Point mutants of a minibinder against a single-stranded DNA-binding protein

The starting design was a 90-residue minibinder that laid two helices across the β-strands of a single-stranded DNA-binding protein from Sphingomonadaceae. All structures here were predicted, and every reported effect came from a computed assessment of the interface, not from measurement.

Target sequence: MPQNIAEFRIIGRVGKVTKREKVSYVSIAANYNRRDGDEWKQETLWNNVICFSNLTGLLEAAGKGDLVHVTGRVRESQHNEGNEPTYRTELIADTFSVLAKGNGAEA

Starting binder sequence: QSLEEIYLRNAVIALKDIVILAKEYDPKDFNIQQTAYEILKDFPGEKFIKGVKKAFSEELVNYLIEILEEAKKNPKMKPLAEKILKLLKQ

The predicted pose of the binder on its target:
Amino acid sequence: MPQNIAEFRIIGRVGKVTKREKVSYVSIAANYNRRDGDEWKQETLWNNVICFSNLTGLLEAAGKGDLVHVTGRVRESQHNEGNEPTYRTELIADTFSVLAKGNGAEA
Amino acid sequence: QSLEEIYLRNAVIALKDIVILAKEYDPKDFNIQQTAYEILKDFPGEKFIKGVKKAFSEELVNYLIEILEEAKKNPKMKPLAEKILKLLKQ
């Protein structure tokens, strides 16, 4: 069991899959509904998820619009631009599963 | 293992994660209900629910029931919620 926890989970729809040699990037849209006065307003929460080579085989089944379940770890990565570091929060997938293929039909 | 069986197993695991969130946060949370609904609408049958009953503790099944009882208040979710509740309570 881990002593500390820094995790994320997303159930959402695949947007874009960008494949590279050792890593893939998957954008995932998760809709969030909040109450605003007398109405529910839907916001789309887009997140980029980083998938390393151990998951690239699992991504072969994934396409735009597919419902997926992704779990993983949250970390901050340092990037050097000139002499100053910048930091970016990253979502690193540990599991990636297709739940249903996209069909375009209204839910 | 067929592709259908893989999707069904994955959906059971994803639903379990949602029910665990409901246990920690609030089964009345609208977004938890909506996410559970999105999974369930693709897997409304007895085979899937049998898998849920096998994979979930009694406590988690009870939380799923709570999510679905609240979902019945939404007319769009009500028919599916009632169907799944009937299967869960058999």

Along binder helix 1, Tyr7, Asn10 and Ala14 covered the target's Ser97 to Lys101 stretch and His69, while Asp17 formed a salt bridge with target Arg9. From helix 2, Phe30 and Asn31 reached target Tyr32, Asn33 and Trp40. Binder Ile18 and Thr35, one from each helix, met over target Ile11.

Ile39→Tyr, in binder helix 2, was strongly disfavored by the calculation. The isoleucine had grazed target Ile11 and Leu99, and with tyrosine the binder could not be placed reliably. A large ring with a polar tip may be too much for this aliphatic patch.

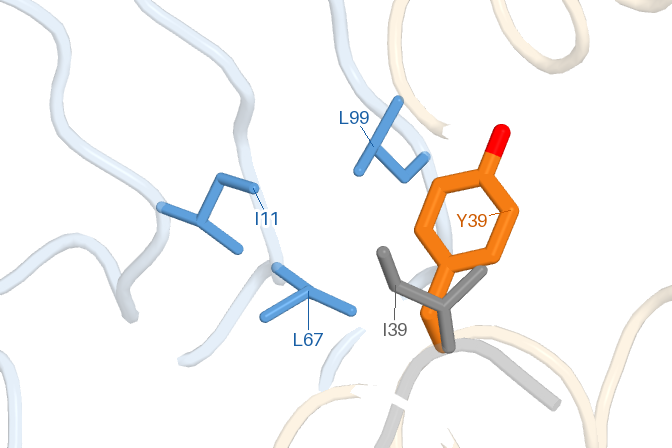
Ile39→Tyr, with the old side chain in gray, the new one in orange, and target Ile11, Leu67 and Leu99 in blue. The close-ups each come from a single predicted structure, whose polar contacts are dashed; the discussion ignores those that don't recur across predictions.

Ile39→Met underperformed the start in silico and gave no dependable pose. Methionine is hydrophobic but longer and more flexible than isoleucine, which suggested that shape mattered as well as greasiness.

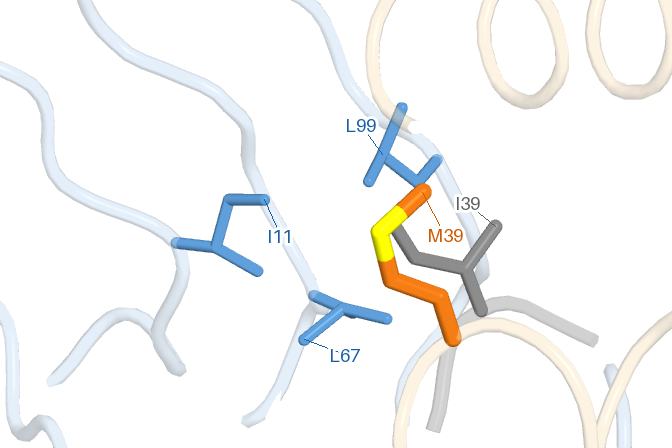
Ile39→Met beside target Ile11, Leu67 and Leu99.

Ile39→Thr was a predicted loss, again with an uncertain pose. Threonine keeps the β-branch but is shorter and carries a hydroxyl, probably a poor match for target Ile11 and Leu99.

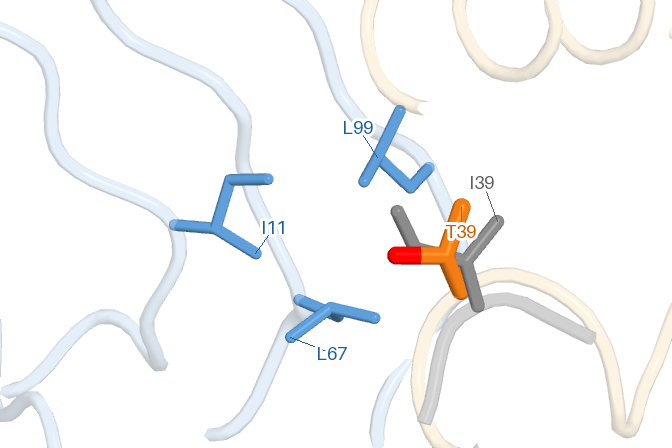
Ile39→Thr with target Ile11, Leu67 and Leu99.

Asn31→Ser, in binder helix 2, was expected to hurt badly. The asparagine had rested against target Tyr32 and Asn33, hydrogen-bonding to both the backbone and the side chain of the latter. The mutant had no reliable placement, perhaps because serine is too short to make both bonds.

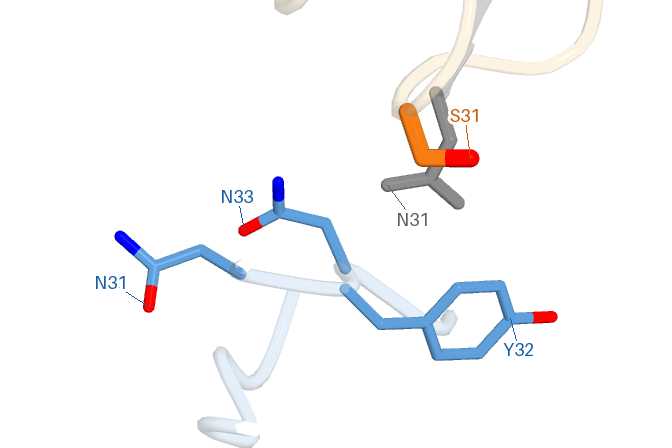
Binder Asn31→Ser, laid onto the earlier pose, with target Asn31, Tyr32 and Asn33.

Ala14→Leu brought a large predicted loss. In helix 1, the alanine methyl had sat against target His69 and Leu99. No trustworthy pose emerged with leucine, whose three extra carbons may have held the helix off the sheet.

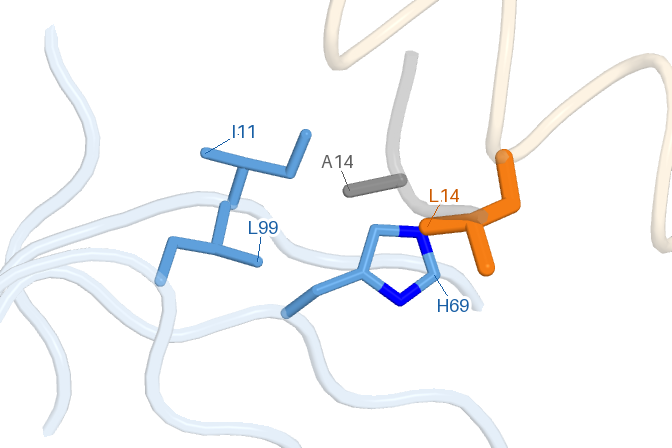
Ala14→Leu among target Ile11, His69 and Leu99.

Tyr7→Phe was disfavored by the calculation. This helix 1 tyrosine had lain against target Val98 and Lys101, and removing its hydroxyl left the binder's position uncertain. No hydrogen bond had been assigned to that hydroxyl, so the contacts did not explain the loss.

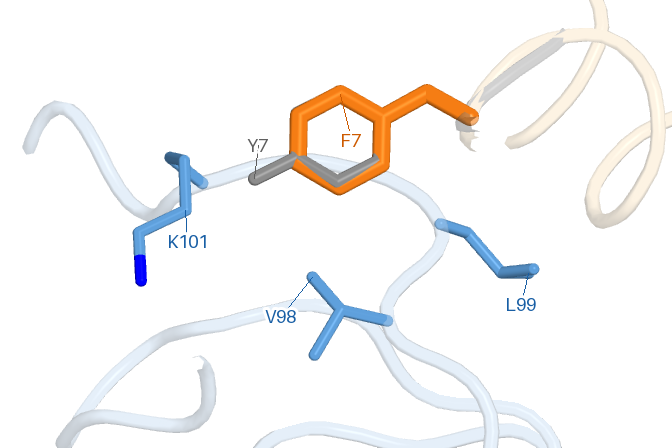
Tyr7→Phe, overlaid on the earlier pose, with target Val98, Leu99 and Lys101.

Phe43→Tyr outperformed the start in silico by a wide margin. From the loop after helix 2, phenylalanine had only brushed target Leu99, whereas tyrosine hydrogen-bonded to that residue's backbone. The added hydroxyl likely turned a loosely placed ring into an anchor with little extra bulk. This mutant became the running best, and Tyr43 was carried forward.

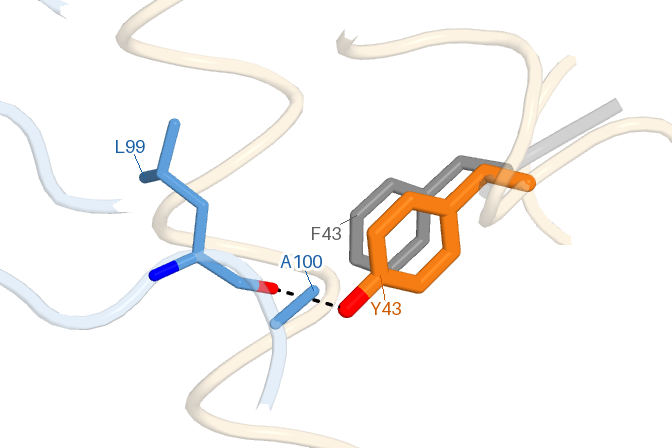
Phe43→Tyr next to target Leu99 and Ala100.

On the Tyr43 background, Ala14→Leu was strongly disfavored by the calculation. Alanine's fit against target His69 and Leu99 again gave way to an unresolved pose, so the new hydrogen bond apparently could not offset a bulky residue here.

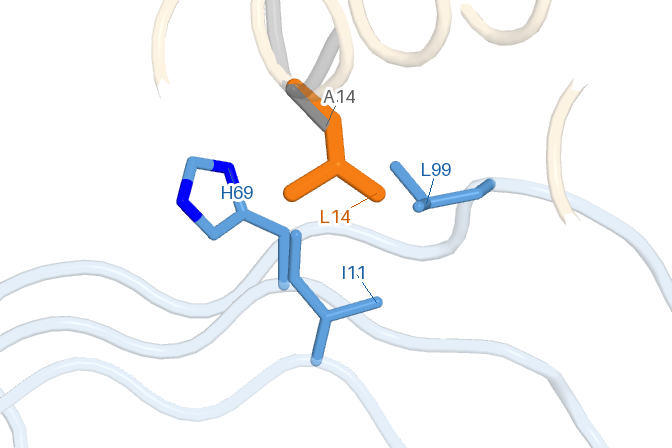
Ala14→Leu, superposed on the earlier pose, with target Ile11, His69 and Leu99.

Ala11→Trp, in helix 1, fell far short of the running best in silico. Alanine had scarcely reached target Leu99, while tryptophan pressed against it and hydrogen-bonded to its backbone. However, binder Tyr7 lost its packing with target Val98 and Lys101, and binder Asn10 lost its bond to the target Val98 backbone. The indole seemed to win its own contacts by dislodging its neighbors.

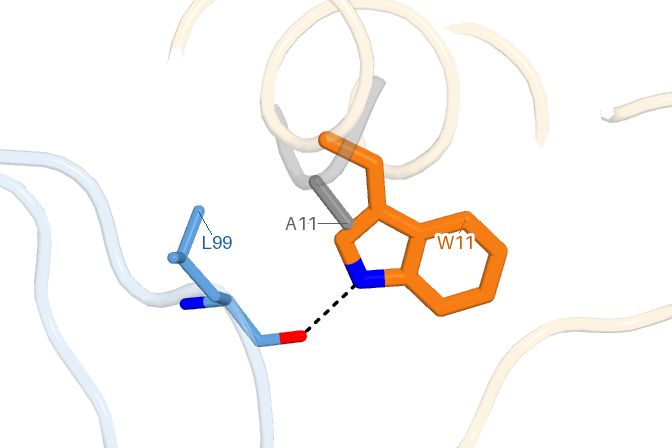
Ala11→Trp beside target Leu99.

For Ala11→Val, a large loss was predicted. Valine kept no consistent contact with the target, and on binder helix 2, Gln34 lost its hydrogen bond to target Asn33 while Asp42 came away from target Ala100. As with tryptophan, extra bulk at position 11 appeared to change how the binder sat.

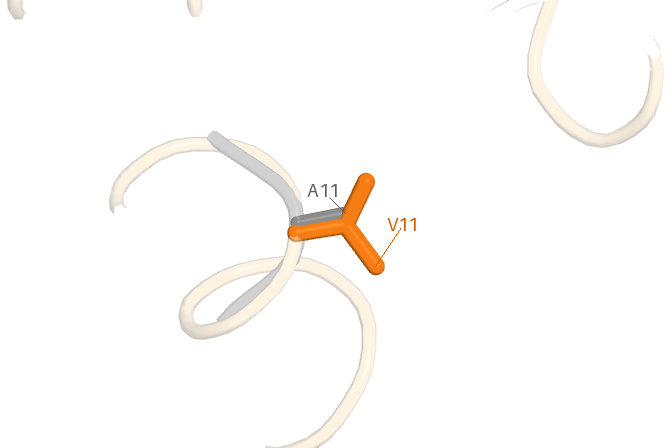
Ala11→Val, with the old binder laid onto the new pose and no target residue close enough to draw.

Glu38→Tyr was expected to hurt. The helix 2 glutamate had formed a salt bridge with target Arg13 and packed against target Leu67, whereas tyrosine only skimmed Leu67. Binder Lys41 no longer lay near the like-charged target Arg13, but that relief apparently did not repay the lost ion pair.

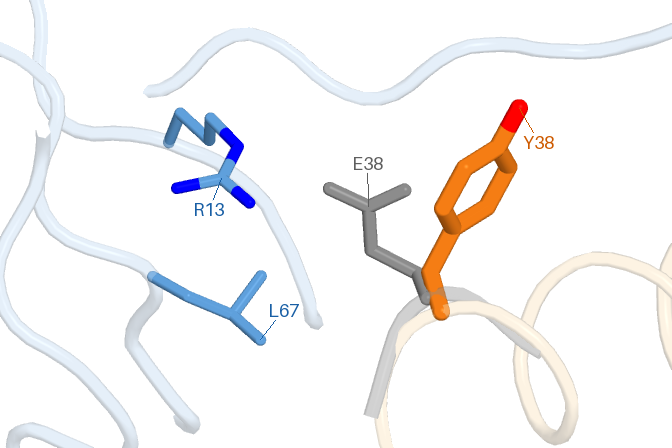
Glu38→Tyr with target Arg13 and Leu67.

Leu8→Ala was favored by the calculation. Neither side chain at this helix 1 position made lasting contact with the target, and binder Gln34 lost its hydrogen bond to target Asn33, so the contacts offered no reason for the gain. An indirect effect on helix packing was one possibility. The running best now carried Leu8→Ala + Phe43→Tyr.

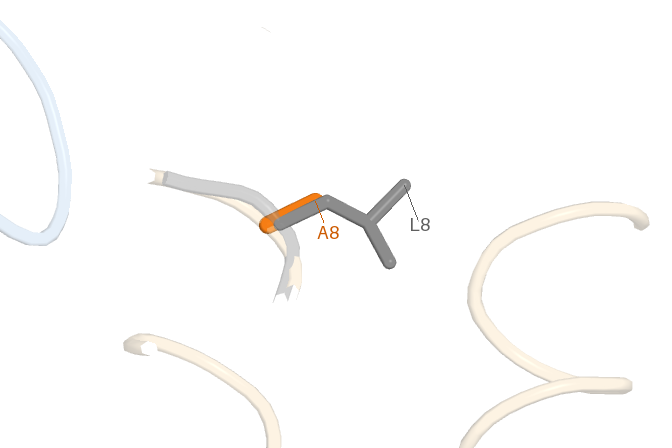
Leu8→Ala, with no target residue near enough to be drawn.

With Ala8 in place, Glu38→Tyr underperformed in silico. It again exchanged the salt bridge to target Arg13 and the packing against target Leu67 for a glancing touch. The same result on two backgrounds pointed to a preference for negative charge here.

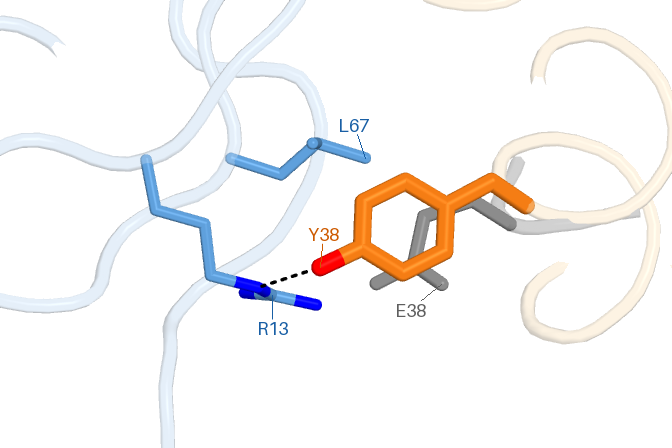
Glu38→Tyr beside target Arg13 and Leu67.

Asn10→Ile was heavily disfavored by the calculation. This helix 1 asparagine had leaned on target Ser97 and hydrogen-bonded to the backbone of target Val98. An isoleucine side chain cannot make that bond, which may be why the mutant found no convincing pose.

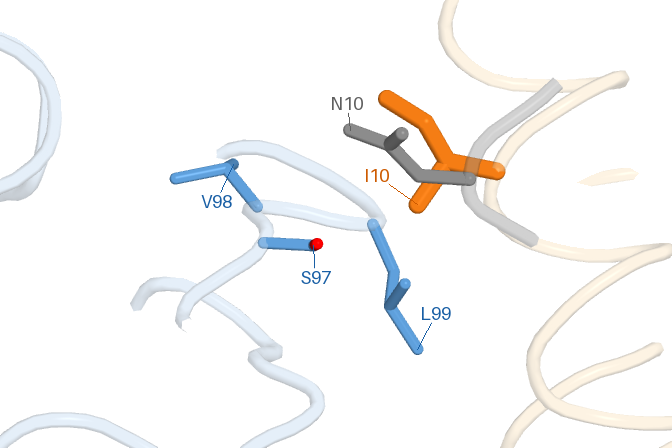
Asn10→Ile, laid onto the earlier pose, with target Ser97, Val98 and Leu99.

Ala11→Gly was about neutral in the calculation and was not kept. Glycine, like alanine, made only marginal contact with target Leu99. Taken with the valine and tryptophan results, this suggested that position 11 mainly needed to stay small.

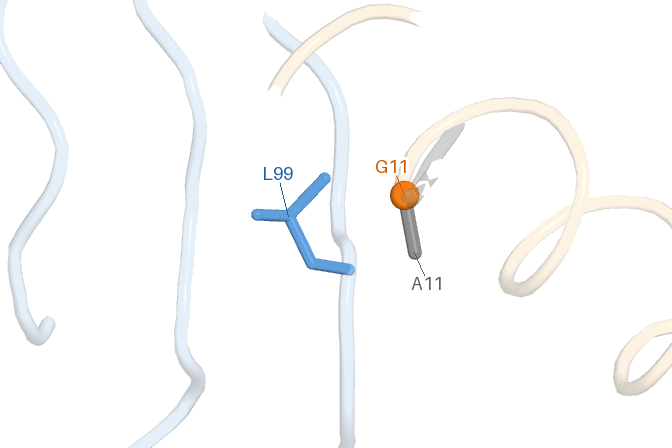
Ala11→Gly near target Leu99.

Ile13→Thr left the prediction essentially unchanged, and the running best stood. Both residues merely grazed target His69 from helix 1, so this position probably contributed little to the interface.

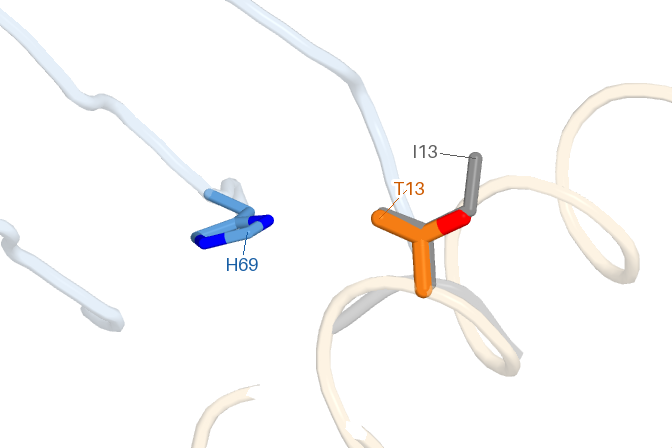
Ile13→Thr next to target His69.

Ile39→Thr, now on the Ala8 and Tyr43 background, gave a large predicted loss. In the running best, isoleucine packed against target Leu99, which it had only grazed at the start, and the threonine mutant could not be placed with confidence. That closer hydrophobic contact may explain why the same mutation cost more than before.

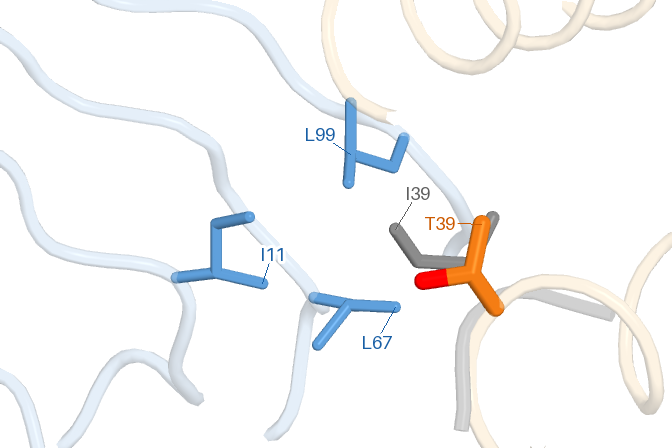
Ile39→Thr, overlaid on the earlier pose, with target Ile11, Leu67 and Leu99.

The best design overall was Leu8→Ala + Phe43→Tyr. It far outperformed the start in silico, and its interface was predicted with confidence.

Final binder sequence: QSLEEIYARNAVIALKDIVILAKEYDPKDFNIQQTAYEILKDYPGEKFIKGVKKAFSEELVNYLIEILEEAKKNPKMKPLAEKILKLLKQ

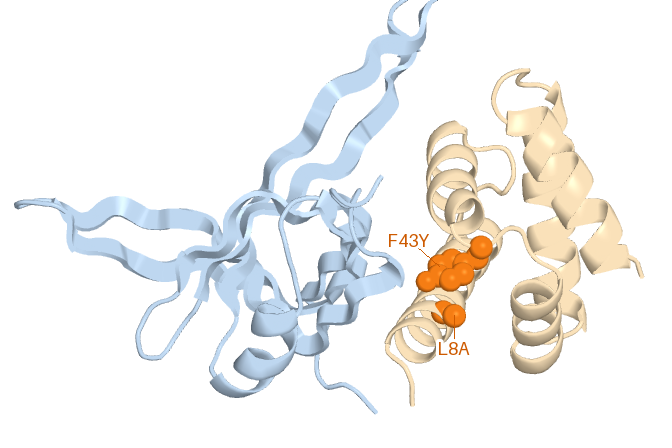
The final complex, with the target in pale blue, the binder in pale orange and the side chains that differ from the start as orange spheres.

The predictions favored a binder that hydrogen-bonds to the target's backbone through its side chains: Tyr43 to target Leu99, Asn10 to target Val98, and Asn31 to target Asn33. Around these, they preferred isoleucine at binder position 39 against target Leu99, tyrosine over phenylalanine at 7, and glutamate at 38 opposite target Arg13. The salt bridge from binder Asp17 to target Arg9 and the packing of binder Ile18, Phe30, Thr35 and Asp42 remained in the final model but were never tested by mutation.

Where helix 1 passed over target Leu99, the calculation favored small residues, with alanine at 14 and alanine or glycine at 11. It also preferred alanine to leucine at 8, for no evident reason. The changes predicted to hurt, and so the ones to avoid, included added bulk at 11 or 14, replacement of binder Ile39, and removal of the polar groups that paired with the target's backbone or its Arg13.